The target is a gluconate 2-dehydrogenase subunit 3 family protein from Pseudomonadota.

Target sequence: MSLNDAQTLTLSLLADQVVPPSEAHGVPGAGDPAIVAAIIGDAGPRLPRLARALAQLDELAITAHGVPFAELAADQREPVALAFRETHTASAGLVETLTTQCYYRDDRVMVSLGLEARAPHPSGYEVEQGDWSLLDPVRNRSALYRKA

Starting minibinder sequence: MSEELEEVVRTRSDEEVKEVFIERLLEGRVSPEVRERLRRKLRLVFELILEHIGARFRALGRRPPREERWFLPYAAAEGVLEKILEQIRRRRR

A model of the two together, with the target as the first chain:
Amino acid sequence: MSLNDAQTLTLSLLADQVVPPSEAHGVPGAGDPAIVAAIIGDAGPRLPRLARALAQLDELAITAHGVPFAELAADQREPVALAFRETHTASAGLVETLTTQCYYRDDRVMVSLGLEARAPHPSGYEVEQGDWSLLDPVRNRSALYRKA
Amino acid sequence: MSEELEEVVRTRSDEEVKEVFIERLLEGRVSPEVRERLRRKLRLVFELILEHIGARFRALGRRPPREERWFLPYAAAEGVLEKILEQIRRRRR
């Protein structure tokens, strides 16, 4: 089972309500296609529940404005997303949890937080590990890189 | 979120919740040899996540309930930890 194109667009727009793009840091919002694909993949057996959540969101949009969520103007989406959170708390929680997990796992987001998202080839080489460069190097150096 | 973690959020101070959450994130995922190093890393990561998510709630004008204030940071920290562990495994190959 997978989401169709309309459902994927709705999820993308809802995910951007959860974590909007950050112009200051040059990172996408959670509606980015790679992040949305990760959300769908991580849903796994919960994918029917995710699809139900998107249908509930659409029902709210239709009730409030006569069109599904993806057809709302940008300034209309925020109030409907808030109403969704208030009215369908469990469904909104599912979306928010998946969205948040996948967003903060994304390489671009980790770089913007000061966490390097590198995967150097570890066999045969001693290289500075990128994820350790964001910590206090004196107090937390890895054994493979440690020169002291 | 387990009932145990919900009880911790409801009854403990912010600092206690953070430490309990960090230990739960490490449980069953991290060998004893690197656990203290990753614990220290997760404390820094958790502080960054809490600031980032807190700023978002403030920009939206929201005052979420205490449970919601902790569930999203936990999910975020889990995502970061999964990526860090993947990177460590790839470096060991």
């Amino acid at each position: 089972m997978s989401l169709n194109d309309a459902q994927t667009l709705t999820l993308s727009l809802l995910a951007d309500q959860v974590v909007p793009p950050s112009e200051a840091h040059g990172v996408p919002g959670a509606g980015d296609p790679a992040i949305v694909a990760a959300i769908i993949g991580d849903a796994g057996p919960r994918l029917p529940r995710l699809a139900r959540a998107l249908a509930q969101l659409d029902e709210l949009a239709i009730t409030a404005h006569g069109v599904p969520f993806a057809e709302l103007a940008a300034d209309q989406r925020e109030p409907v997303a808030l109403a969704f959170r208030e009215t369908h708390t469990a469904s909104a929680g599912l979306v928010e949890t998946l969205t948040t997990q996948c967003y903060y796992r994304d390489d671009r987001v980790m770089v913007s937080l000061g966490l390097e998202a590198r995967a150097p080839h570890p066999s045969g080489y001693e290289v500075e590990q990128g994820d350790w460069s964001l910590l206090d190097p004196v107090r937390n150096r890895s054994a493979l890189y440690r020169k002291a | 979120m387990s009932e145990e973690l919900e009880e911790v959020v409801r009854t403990r101070s912010d600092e206690e919740v953070k430490e309990v959450f960090i230990e739960r994130l490490l449980e069953g995922r991290v060998s004893p040899e690197v656990r203290e190093r990753l614990r220290r890393k997760l404390r820094l990561v958790f502080e960054l996540i809490l600031e980032h998510i807190g700023a978002r709630f403030r920009a939206l004008g929201r005052r979420p309930p205490r449970e919601e204030r902790w569930f999203l940071p936990y999910a975020a920290a889990e995502g970061v930890l999964e990526k860090i562990l993947e990177q460590i495994r790839r470096r060991r190959r």

None of these binders was made or assayed, so every structure and outcome is a computed prediction.

## Design 1: K41N

We began with K41N, in the binder's third helix, and predicted binding was reduced. The lysine had rested against target W132, whereas asparagine hydrogen-bonded to target D131. The binder shifted, bringing its L72 onto target T100 but taking its I49 off target Y104. The new contacts probably did not repay the lost packing, and we kept the starting design.

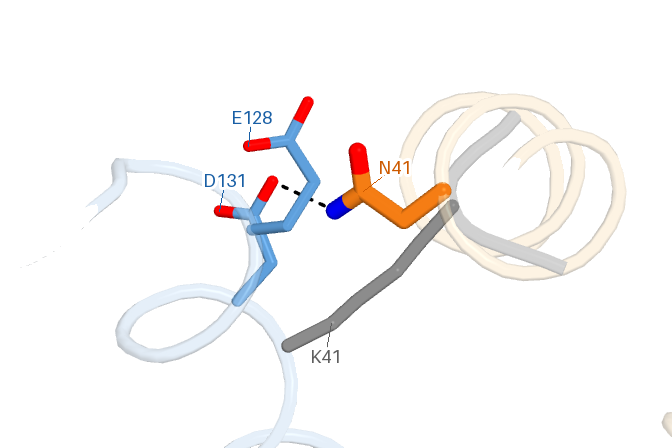
K41N near target E128 and D131, with the old side chain in gray, the new one in orange and target residues in blue. Here and below, any dashes link polar atoms that lie close in one sampled model; the discussion ignores those that don't recur across predictions.

## Design 2: R37T/G79Y

R37T/G79Y brought a large predicted loss and was dropped. Binder R37 had no consistent partner, while G79, in helix 4, lay just within reach of target Q101, Y104 and R105. The variant could not be placed reliably. A tyrosine ring may not fit where glycine sat, although the paired substitutions leave that uncertain.

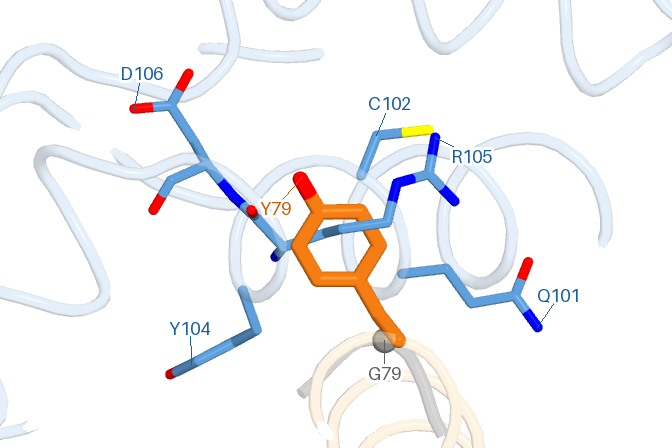
G79Y, overlaid on the earlier pose, beside target Q101, Y104 and R105.

## Design 3: K41Y/Q87E

K41Y/Q87E was computed to be favorable. The binder adopted a different pose, and its position 41 left target W132. The tyrosine hydrogen-bonded to the backbone of target L115 and lay against R118, A119 and P120 in the same loop. Tyrosine plausibly suits such a loop, offering a ring for packing and a hydroxyl for exposed backbone. Binder position 87, meanwhile, lost its contact with target A117. Both substitutions were carried forward, their separate effects unknown.

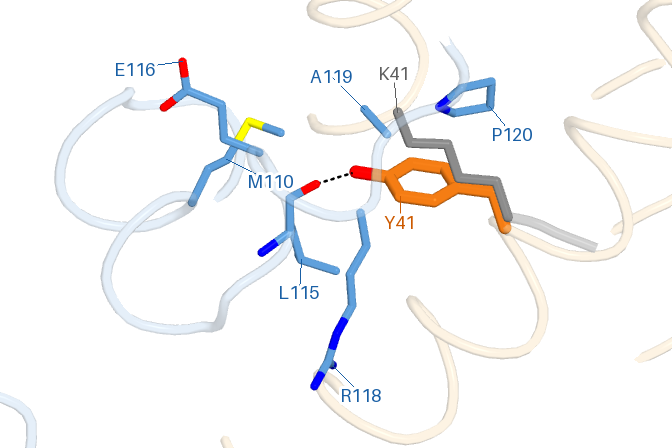
K41Y beside target L115, R118, A119 and P120.

## Design 4: H52L/L85Y

Compared with the best design so far, H52L/L85Y was predicted to be severely damaging, and we discarded it. Binder H52 had hydrogen-bonded to target Y104 and packed against both it and L113, while binder L85 had no lasting contact. No dependable pose emerged. Leucine cannot supply that hydrogen bond, which is one possible cause, but the added tyrosine may also have mattered.

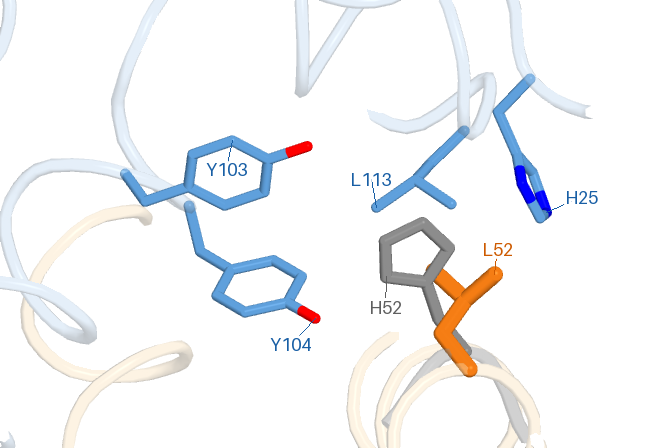
H52L, overlaid on the earlier pose, near target H25, Y103, Y104 and L113.

## Design 5: R37H/R56H

With R37H/R56H, predicted binding was greatly reduced. Binder R37 had touched target Y125, and binder R56 had lain against target V19 while hydrogen-bonding to the backbone of P20. Histidine is shorter than arginine and usually neutral, so it may not have reached these partners, but the modelled complex was too uncertain to tell. Both arginines stayed.

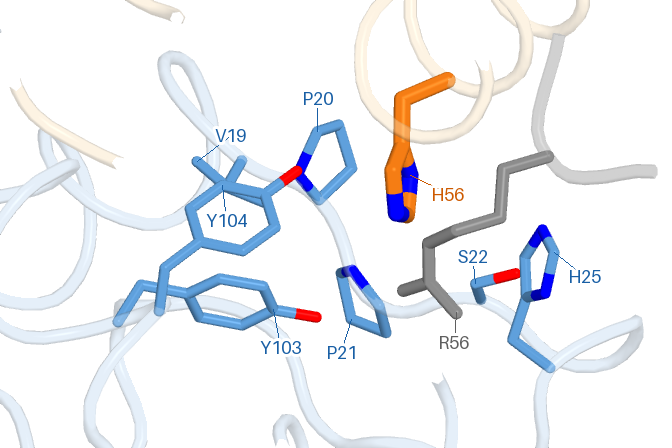
R56H near target V19, P20 and Y104.

## Design 6: V34Y/E82R

Next came V34Y/E82R, a predicted gain. Binder E82 had formed a salt bridge with target R105 while sitting near the negatively charged D42. Arginine reversed the arrangement, pairing with D42 and accepting R105 as a like-charged neighbor. Binder position 34 moved from target Y125 to P122, and aromatic rings often stack well on proline.

As the pose adjusted, binder R37 gained a hydrogen bond to the backbone of target H121, and binder R56 lost its bond to target P20. Either substitution could account for the gain, and we kept both.

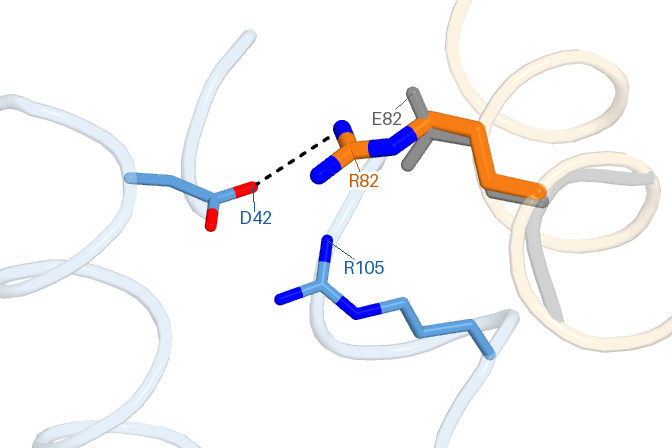
E82R with target D42 and R105.

## Design 7: I84M/I88G

I84M/I88G was computed to be strongly unfavorable and was not kept. Methionine turned a marginal contact with target P120 into real packing, but glycine gave up most of the hold that binder I88 had on target P122. The binder moved, making new contacts with target W132, losing the bond to target H121 and bringing its E87 near the like-charged target D107. A weaker grip around P122 may have contributed, as may glycine's tendency to loosen a helix.

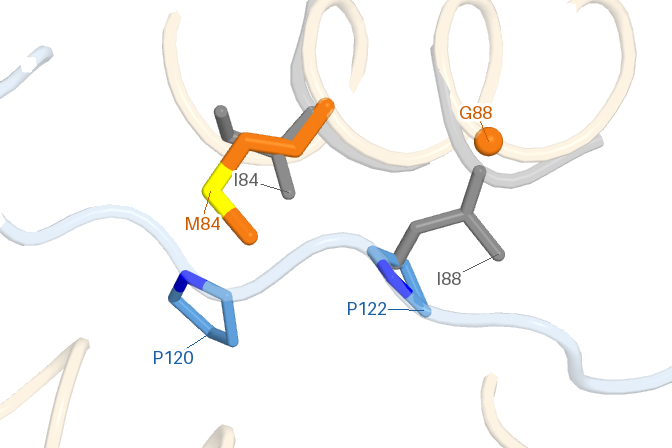
I84M/I88G beside target P120 and P122.

## Design 8: A76H/R92W

A large predicted loss followed A76H/R92W, so neither was adopted. Binder A76 had sat against target Y104, and binder R92, in the terminal loop, against target W132. Histidine might crowd a spot that suited alanine, but without a trustworthy pose we could not assign the loss to either substitution.

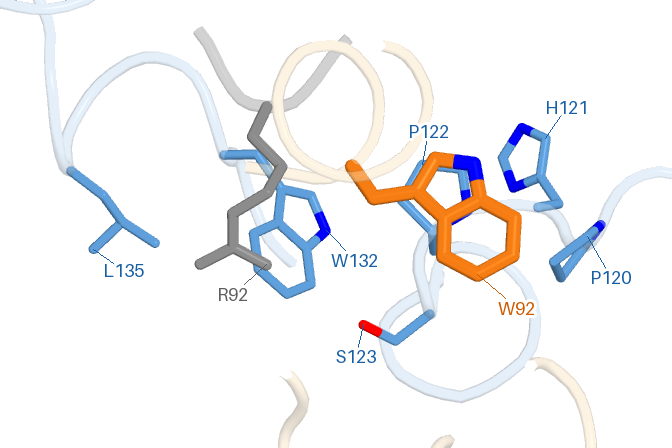
R92W, overlaid on the earlier pose, near target P122, W132 and L135.

## Design 9: V80L/K83A

V80L/K83A, both in helix 4, was predicted to be highly damaging. Leucine kept the contact with target Y104 and also reached M110. Alanine still touched target R105, but lacked the lysine's packing against target M110 and its salt bridge to D107. The shifted binder found contacts at target V127 and L135 while losing others at V19 and H121. The missing charge pair was a likely contributor, and we set the design aside.

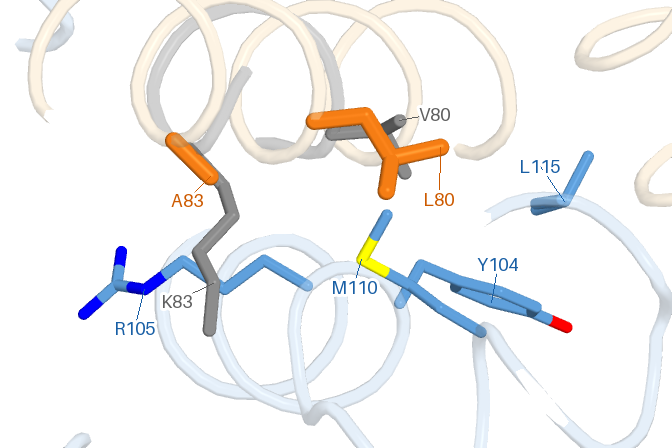
V80L/K83A near target Y104, R105 and M110.

## Design 10: L60Q

Predicted binding was improved by L60Q, at the end of helix 3. Leucine had only grazed target Q17 and V18, whereas glutamine, with a shift in pose, hydrogen-bonded to the backbone of both. This substitution came alone, so the credit was its own, probably because an amide can satisfy backbone groups that a hydrocarbon cannot. It joined the best design so far.

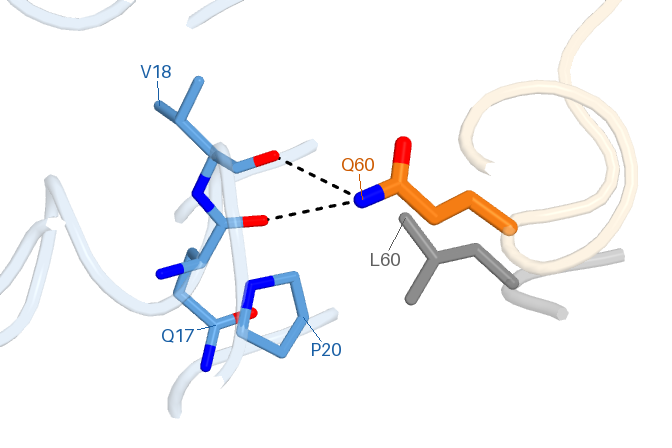
L60Q beside target Q17, V18 and P20.

## Design 11: R62W

R62W, in the loop between helices 3 and 4, was computed to be unfavorable. The arginine had leaned on target R85, despite their shared charge, and formed a salt bridge with target E96. Tryptophan preserved the packing and removed the repulsion, but lost the bridge. That suggests the bridge outweighed the repulsion, and we retained arginine.

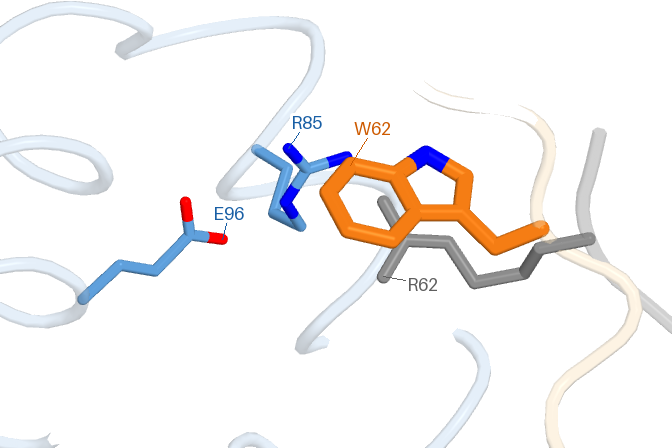
R62W with target R85 and E96.

## Design 12: R29L/L85A

R29L/L85A gave a predicted loss and went no further. Neither binder position had held a regular partner, and both now touched target L135. The binder shifted, adding contacts with target T100, W132 and R141, while its V80 came away from target Y104. Contacts near the target's C-terminus may have been a poor exchange for that packing.

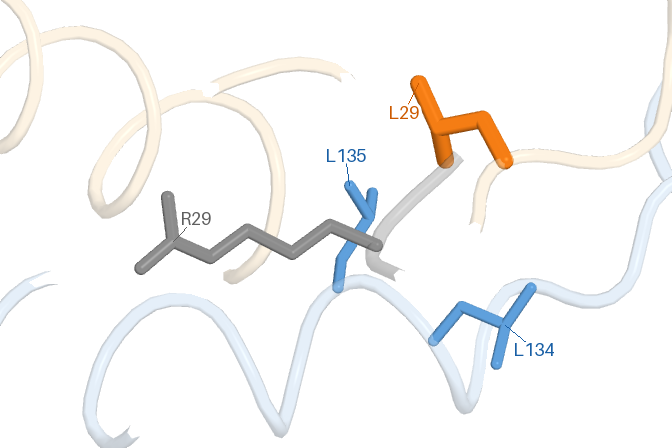
R29L beside target L134 and L135.

## Design 13: E33Q/R62Y

Predicted binding was sharply reduced by E33Q/R62Y, and we rejected the pair. Binder E33 had no stable contact, and tyrosine could not reproduce the salt bridge from binder R62 to target E96. No convincing pose was found, and the earlier contacts do not explain why this loss exceeded that of R62W.

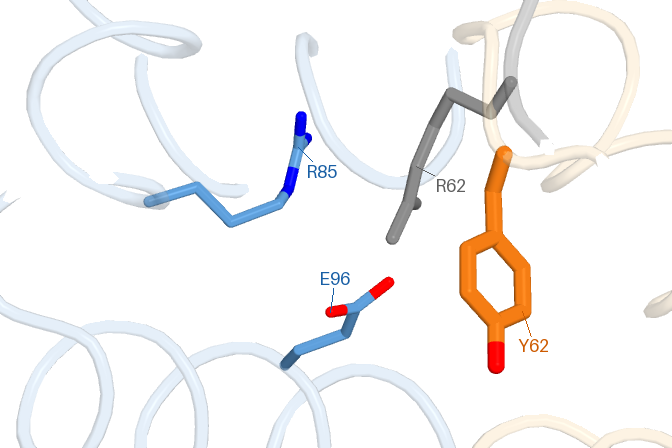
R62Y, overlaid on the earlier pose, with target R85 and E96.

## Design 14: R37P/A76G/E87Q

R37P/A76G/E87Q was predicted to be advantageous. Proline traded the arginine's hydrogen bond to target H121 for packing against P120 and P122. Glycine only brushed target Y104, where alanine had packed. Restoring glutamine at binder position 87 removed a negative charge near target D107 and E116, and the side chain now hydrogen-bonded to the backbone of target A117 and A119 and rested against R118.

In the adjusted pose, binder Y41 moved its backbone bond from target L115 to E116 and left R118 and A119, while binder K83 gained a bond to the backbone of target R105. Less repulsion and a closer fit to the loop are plausible reasons for the gain, though no substitution was isolated. All three were carried forward.

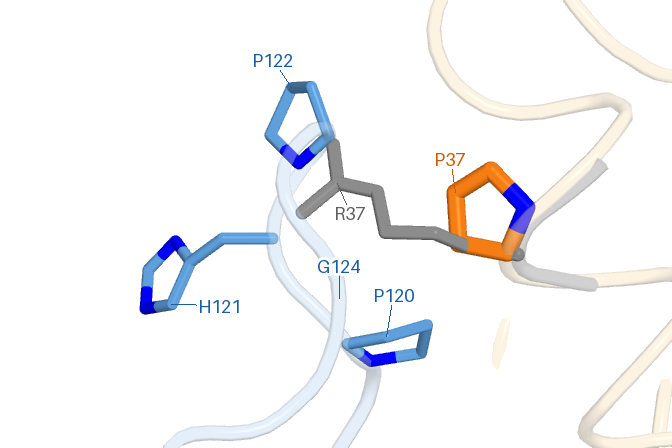
R37P beside target P120, H121 and P122.

## Design 15: R62E/L72H

R62E/L72H was computed to be very unfavorable and was not adopted. Glutamate lost the arginine's contacts with target R85 and E96, while histidine lay against E96 much as leucine had. The binder shifted, gaining contacts with target H25 and T100, but its I53 and R56 both let go of target Y104. Those losses and the missing salt bridge offer a likely explanation.

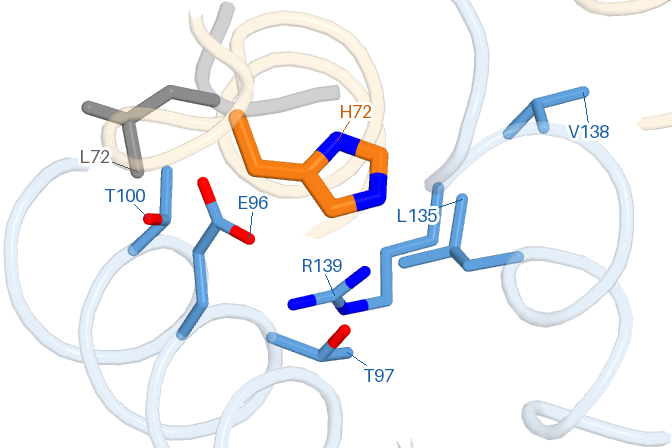
L72H near target E96, T97 and T100.

## What the predictions favor

The best design overall was design 14, with predicted binding greatly improved over the start. It carried V34Y/R37P/K41Y/L60Q/A76G/E82R, position 87 having returned to glutamine.

Final sequence: MSEELEEVVRTRSDEEVKEVFIERLLEGRVSPEYREPLRRYLRLVFELILEHIGARFRAQGRRPPREERWFLPYAGAEGVLRKILEQIRRRRR

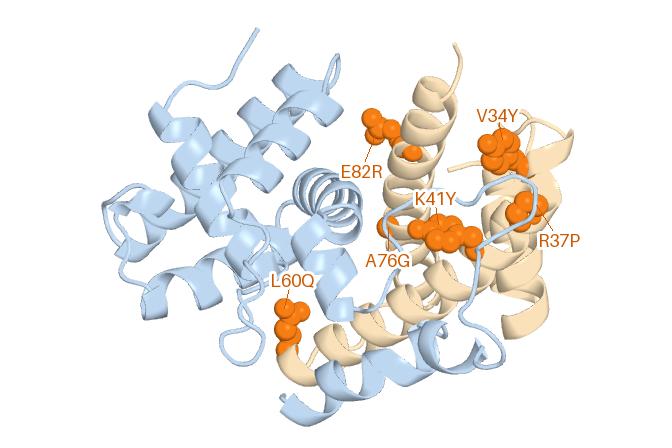
The final complex, with the target in pale blue, the binder in pale orange and side chains that differ from the start as orange spheres.

The predictions favor a binder whose third and fourth helices surround target Y104, with hydrophobic side chains at binder positions 49, 53 and 80 and hydrogen bonds from H52 and R56. Along the target loop from L115 to P122, they favor rings at binder positions 34, 37 and 41, and a neutral amide at 87 to meet the backbone. Another amide, at binder position 60, suits the backbone near target V18. Positive side chains at binder positions 62, 82 and 83 pair with target E96, D42 and D107, respectively.

They argue against replacing binder R62, putting asparagine at 41, or trading contact with target Y104 for contacts elsewhere. Bulk at binder positions 76 and 79, leucine at 52, and shorter side chains at 56, 83 and 88 also look best avoided, although those warnings come only from paired substitutions.